The binder covers an exposed β-strand edge and the neighbouring helix of a Bet v I/Major latex protein domain-containing protein from fabids. It is a 92-residue minibinder whose second strand pairs with that edge, while its second helix lies over the hydrophobic seam between the target's strand and helix.

Target sequence: MALAGKLEINFELKCSADKFFEILSCQAHQIPNASSGEIHAIEVHEGDWVATGSVKLWTYTIDGKPEVFKEKVEVDEVNKSVSLIAVGGHVLEQYKSYKITLKTVSMAEGGVVKILLDYEKLKPDDPPPNKYLDFVINVVKDIDEHLVKA

Starting binder: MSESEEEEEREERAREIQRELVEYARRYLRNHGGGDDDDDADAYRLTISVREDDDDRLYVTISLSPSNKKARDRDLYVALLKAAARAAQELL

Predicted complex (target, then binder):
Amino acid sequence: MALAGKLEINFELKCSADKFFEILSCQAHQIPNASSGEIHAIEVHEGDWVATGSVKLWTYTIDGKPEVFKEKVEVDEVNKSVSLIAVGGHVLEQYKSYKITLKTVSMAEGGVVKILLDYEKLKPDDPPPNKYLDFVINVVKDIDEHLVKA
Amino acid sequence: MSESEEEEEREERAREIQRELVEYARRYLRNHGGGDDDDDADAYRLTISVREDDDDRLYVTISLSPSNKKARDRDLYVALLKAAARAAQELL
């Protein structure tokens, strides 16, 4: 069993890919409203809601348990990608490194978000990140639905 | 086991996973209103691929697209994508 892996999931959006990217890159304060069943709060700890290198704390419930996730964001406006690099929180109790990259691709009707999970386990026999995969897919689905309603 | 043999086994397992998930989707559609007379059995195109990236790390990609129009069953779309993601983890 490998310690490190990359899993990319291509999720087809019903909403505008540009609006989806805008939420992730500079409007993340809207996410607790869009995905209220999963995300309770996001707080800026360093920087702001827009700047690459800003640090934010996410508070959420997963499998009935509260968790926190502290990430440093990297925003690439040219390639329409946002990377959330773990710098703290519960995920680093299970993984040596953990990064989520979301890249949007626009289409005439909606688009695609490419969800890349890039991680390194602490031990080879540690379980794969299935609960975090399900969780991220749920959050993406919720944001998509939120933007379609709006 | 050599690296070449490991690579072949992973690719074969990926194809097995694809076939199983396509069959699951067909059964789901038949049970939820597909009936006999339509192309809904091919409503989704599922691709699971495995490669090594520049760092010699395994890179698994999962794509699920409706083959016609917007997905008619969004719940199936999400469920199948989650199932594919979980199954594909064994390729890593």

Every structure and outcome here comes from computation, and nothing has been measured. Each round makes one or more swaps in the parent sequence, the best binder so far. Residues belong to the binder unless marked as the target's.

## Round 1: Y59V

Y59V outperforms the starting design in silico. On the pairing strand, Y59 lies against target K6, E8 and L116 and hydrogen-bonds to that glutamate. Valine touches only target K6, and T61 picks up a hydrogen bond to target E8. Valine's preference for β-strands may outweigh the lost contacts. The swap is carried forward.

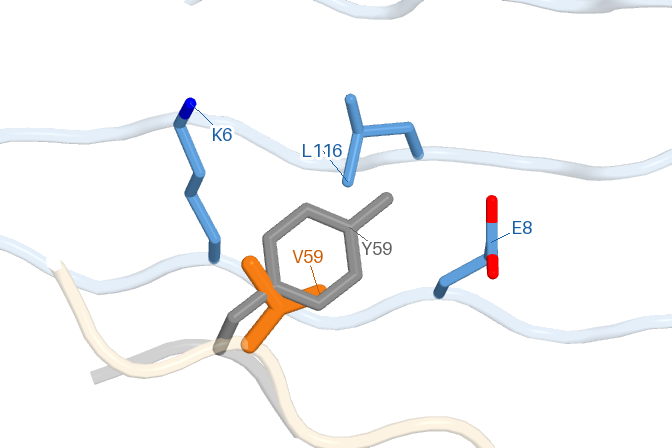
Y59V beside target K6, E8 and L116, with the old side chain gray, the new one orange and target residues blue. These views use one predicted model apiece and draw its polar contacts as dashes; only those that persist from model to model count as bonds in the text.

## Round 2: R51Q, Y77L, L81I

Together, R51Q, Y77L and L81I are predicted to destabilize the complex and are dropped. In the second helix, L77 loses tyrosine's contact with target F11 and its hydrogen bond to the target E12 backbone. I81 reaches target I9 but no longer F11. Since R51 only grazes target E8, the helix swaps are the likelier cause.

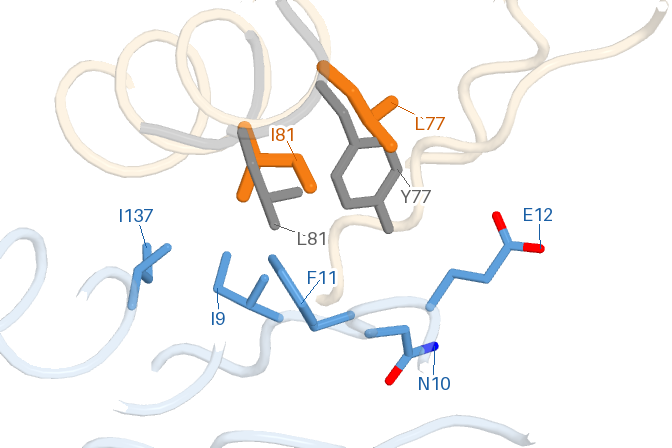
L81I and Y77L near target I9, F11 and E12.

## Round 3: S65R, L92Y

The variant with S65R and L92Y underperforms in silico, so the parent sequence stays. On the pairing strand, R65 turns a hydrogen bond with target E12 into a salt bridge. At the C-terminus, leucine rests on target G5 and K6, whereas tyrosine only brushes the lysine. Either swap could be responsible.

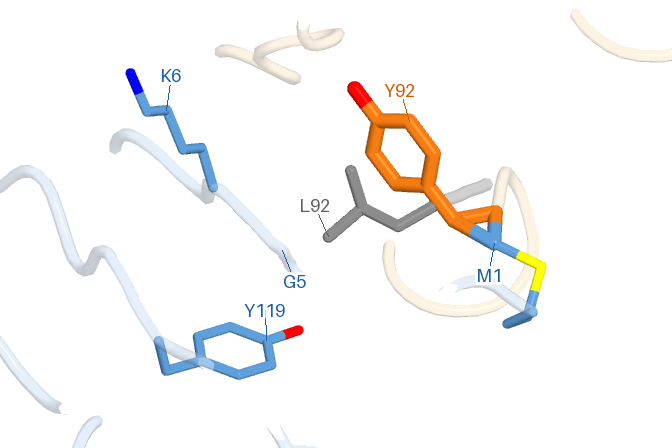
L92Y near target M1, G5, K6 and Y119.

## Round 4: P66A, L92T

P66A with L92T is predicted to be tolerated, without a gain, and is not kept. Loop residue A66 gains a backbone hydrogen bond to target E12 as S65 loses its own bond there, and T92 lets go of target G5 and K6. These changes may cancel, or may each matter little.

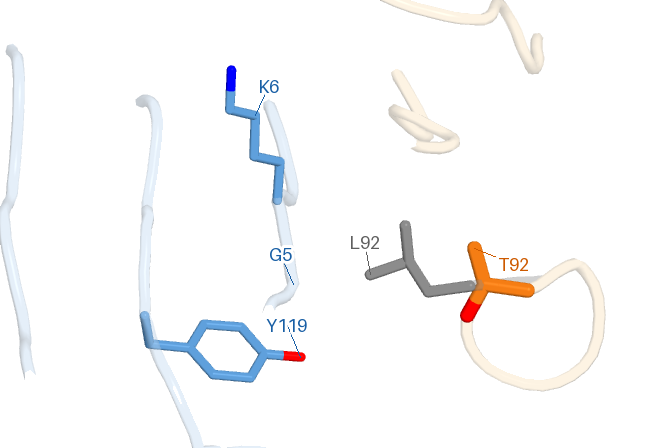
L92T beside target G5, K6 and Y119.

## Round 5: Y77F

On its own, Y77F is predicted to be damaging. The ring still meets target F11, but without the hydroxyl it cannot hydrogen-bond to the target E12 backbone, and the bond from S65 to that residue also disappears. The hydroxyl seems to help tie the binder's helix to the target's strand. Tyrosine stays.

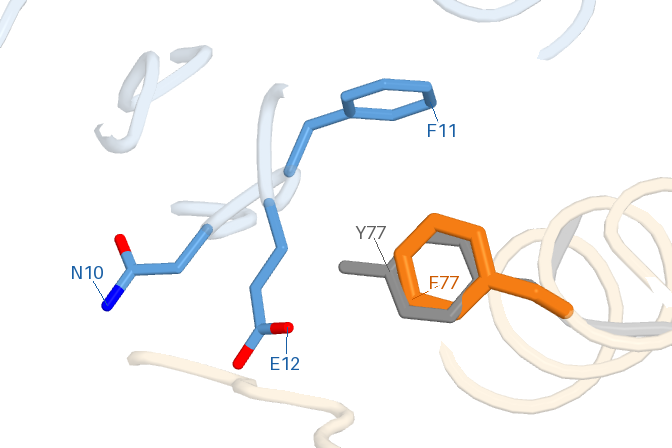
Y77F beside target N10, F11 and E12.

## Round 6: R57L, Y77F, L81F

Combining R57L, Y77F and L81F underperforms by a wide margin in silico, and none is kept. On the pairing strand, L57 trades a salt bridge with target D118 for contact with target A4. F77 again lacks the hydrogen bond, and F81 touches target N10 as well as I9 and F11. The larger ring may fit the seam poorly, but only Y77F has been tested alone.

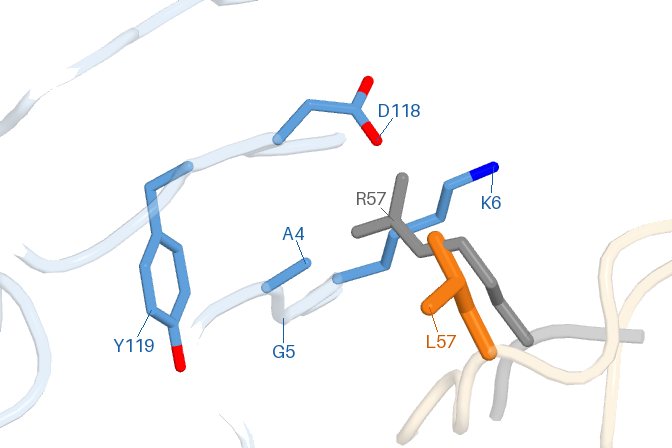
R57L near target A4, K6 and D118.

## Round 7: S65D, R74Q, L81K

S65D, R74Q and L81K are predicted to destabilize the complex severely and are discarded. The binder cannot be placed reliably, so any explanation rests on the old contacts. Lysine would bring a charge against hydrophobic target I9 and F11, aspartate would face the like charge of target E12, and glutamine would forfeit the salt bridge with target D144.

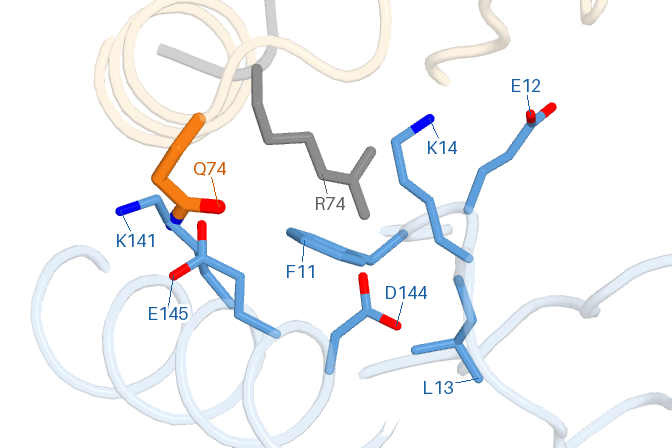
R74Q, with the variant laid onto the parent's pose, near target F11, K14 and D144.

## Round 8: D53R, Q89L

With D53R and Q89L, the binder underperforms in silico, leaving the parent sequence unchanged. Reversing the charge at first-strand position 53 removes a salt bridge to target K6. In the second helix, L89 exchanges hydrogen bonds to target Y119 and N130 for broader packing. The charge reversal is a plausible cause, though the pair does not isolate it.

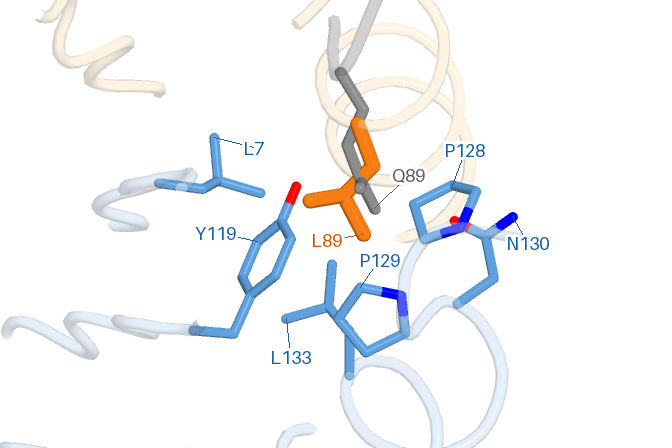
Q89L among target L7, Y119, P128, N130 and L133.

## Round 9: V59L, A85G, Q89L

V59L, A85G and Q89L are together predicted to be advantageous, and all enter the parent sequence. L89 again replaces glutamine's hydrogen bonds with packing among target L7, Y119, P128, P129, N130 and L133, this time with D53 intact. L59 adds contact with target L7, while G85 loosens alanine's contact with target L133. Leucine probably suits the largely nonpolar pocket around position 89, but the credit belongs to the set.

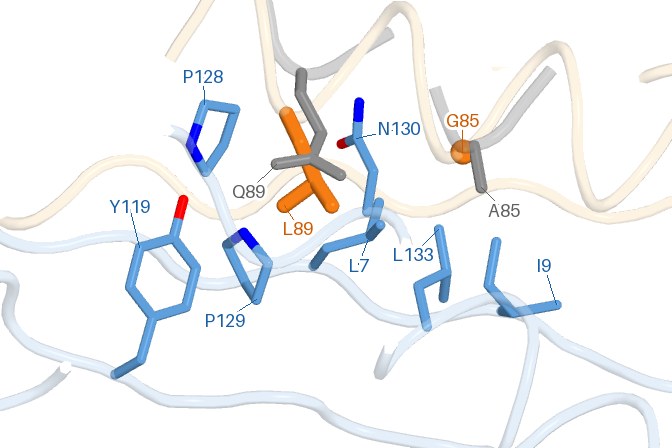
Q89L and A85G near target L7, I9, Y119, P128 and L133.

## Round 10: D53Y, P66K, E90M

The set D53Y, P66K and E90M is predicted to be damaging and is dropped. Y53 still touches target K6 but cannot form the salt bridge. M90 stays on target P128 but loses the hydrogen bond to target N130. Position 66 hardly reaches target E12 either way, which points to the lost polar interactions.

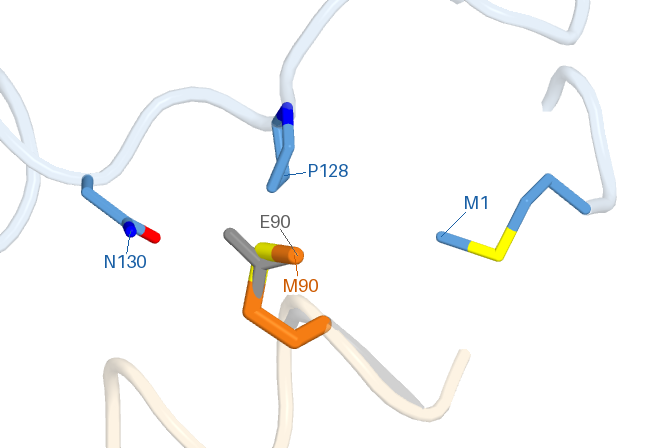
E90M near target M1, P128 and N130.

## Round 11: E6L

E6L performs on a par with the parent sequence in silico and is not adopted. Neither side chain at this first-helix position makes lasting contact with the target.

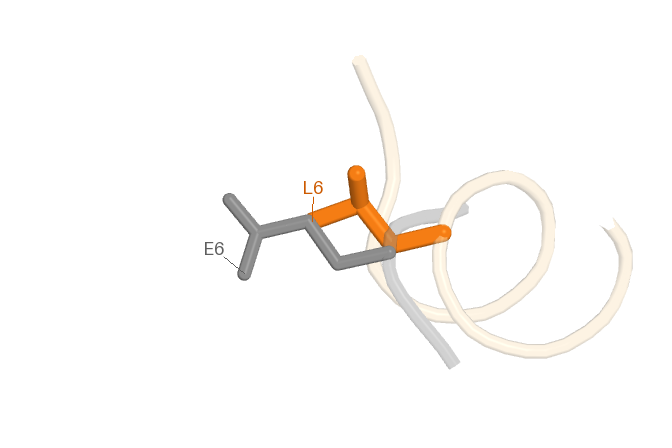
E6L, with no target residue close enough to draw.

## Round 12: R74Y

R74Y is predicted to be neutral, so arginine stays. In the second helix, tyrosine keeps contact with target F11 and K14, adds target K141 and E145, and replaces the salt bridge to target D144 with a hydrogen bond. Extra packing and less repulsion from target K14 may offset losing the bridge and a bond to the target E12 backbone.

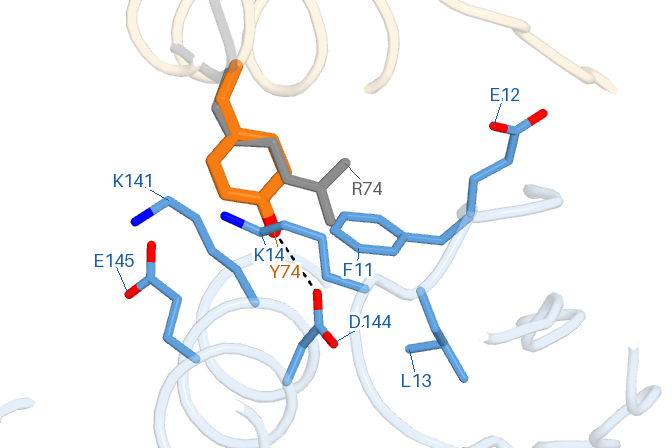
R74Y among target F11, K14, K141, D144 and E145.

## Round 13: D55E, R57Y

D55E and R57Y are predicted to leave the complex about as stable as before and are not retained. The salt bridges from loop residue D55 to target K6 and from R57 to target D118 both vanish, while Y57 settles against target A4. Neither bridge appears essential.

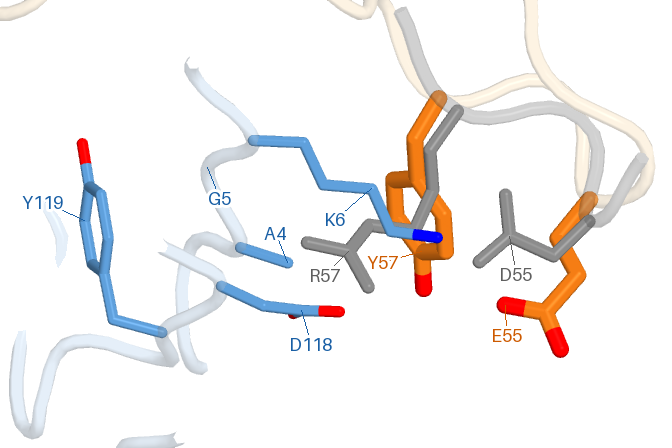
R57Y and D55E near target A4, K6 and D118.

## Round 14: R57Y, R86Y

Pairing R57Y with R86Y underperforms in silico, and both are dropped. Y57 lies against target A4 and K6. In the second helix, Y86 offers target D134 a hydrogen bond in place of a salt bridge, and E90 loses its hold on target P128 and N130. Given round 13, R86Y is the stronger suspect.

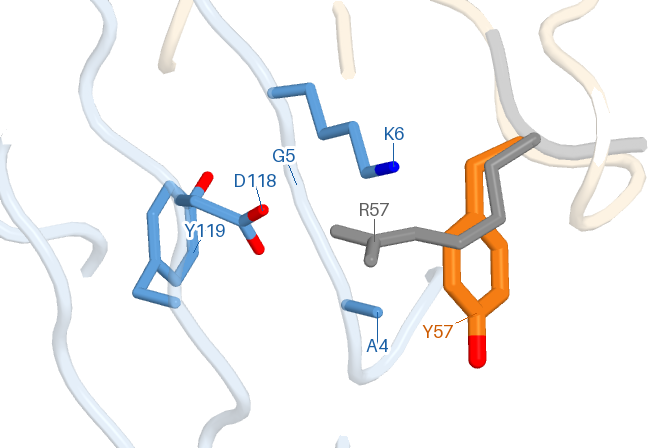
R57Y beside target A4, K6 and D118.

## Round 15: A88V, L92V

A88V plus L92V is predicted to destabilize the complex and is set aside. V88 sits more firmly on target L7 than alanine does, but L59 loses that contact, and V92 gives up leucine's faint touch on the target's N-terminal segment. Valine's poor fit to helices may count against it at position 88.

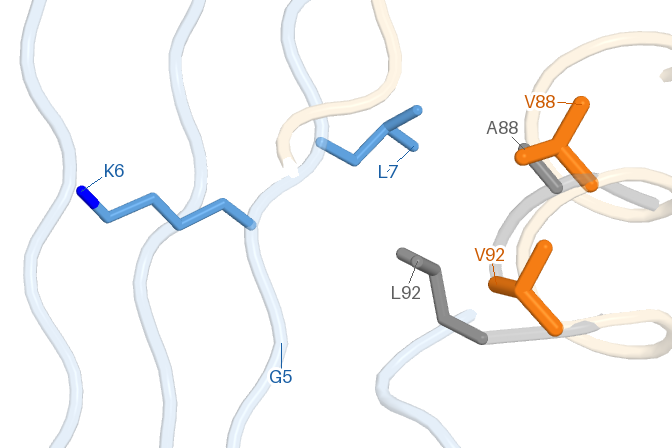
L92V and A88V near target G5, K6 and L7.

## Round 16: R57N

R57N alone is predicted to be tolerated, with no gain to carry forward. Asparagine only skims target A4, losing arginine's salt bridge to target D118 and hydrogen bond to the target G5 backbone. It also removes a positive charge beside target K6, which may compensate.

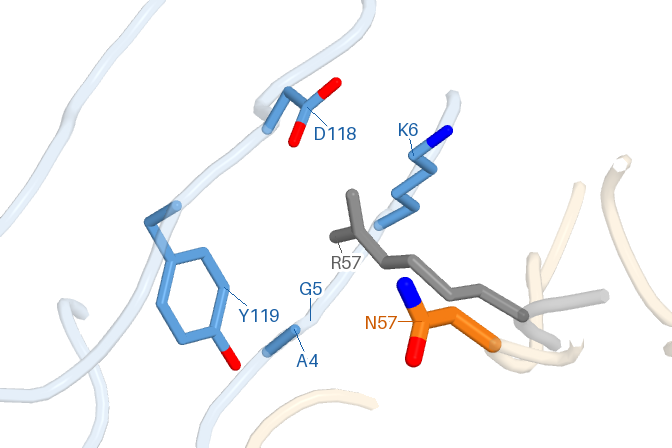
R57N near target A4, G5, K6 and D118.

## Round 17: Y28L, L59V

Y28L with L59V outperforms the parent sequence in silico and replaces it. Position 28, in the first helix, has no lasting target contact before or after. Restoring V59 keeps contact with target K6 and gives up target L7. These contacts do not explain the gain, which may arise within the binder's own fold.

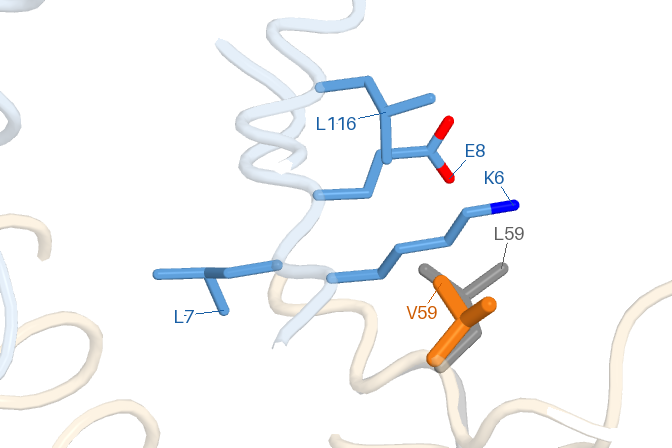
L59V beside target K6, L7, E8 and L116.

## Round 18: N31E, R57I

N31E and R57I roughly match the parent sequence in silico and are not kept. First-helix position 31 stays off the interface. I57 replaces arginine's polar interactions with packing along target A4, G5 and K6, again suggesting a permissive position.

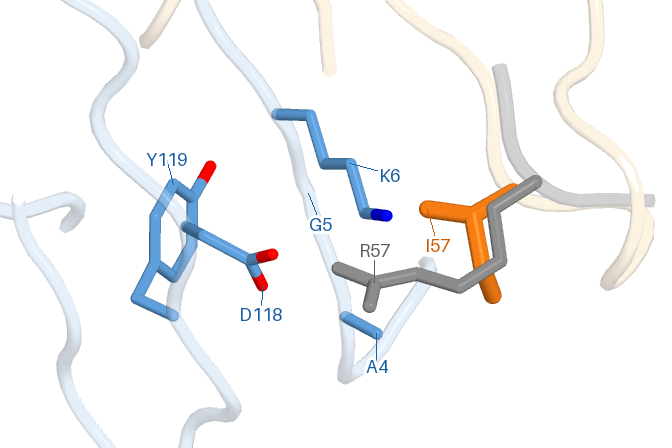
R57I near target A4, G5, K6 and D118.

## The resulting design

The best design comes from round 17. It carries Y28L, Y59V, A85G and Q89L, and far outperforms the starting binder in silico.

Final binder: MSESEEEEEREERAREIQRELVEYARRLLRNHGGGDDDDDADAYRLTISVREDDDDRLVVTISLSPSNKKARDRDLYVALLKAAGRAALELL

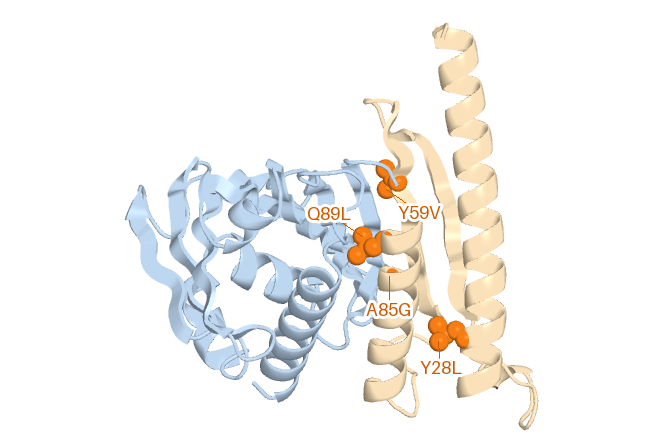
The final complex, with the target pale blue, the binder pale orange and side chains that differ from the start as orange spheres.

The predictions favor a binder that extends the target's sheet, with V60 and I62 making backbone hydrogen bonds along target K6, E8 and N10, and a compact valine in preference to tyrosine at position 59. On the helix, they favor leucine at 81 against target I9 and F11, and tyrosine at 77, whose hydroxyl reaches the target E12 backbone. Leucine at 89 fills the pocket around target Y119 and P128, although its benefit, like that of G85 and L28, appears only alongside other swaps.

Around this core, the predictions favor complementary polar groups: D53 opposite target K6, R86 opposite target D134 and E90 beside target N130, all inferred from combined swaps. Position 57 accepts varied side chains, and 74 accepts arginine or tyrosine. The clearest change to avoid is removing the Y77 hydroxyl. Replacing L81 or D53 also looks risky, since every variant that does so underperforms in silico.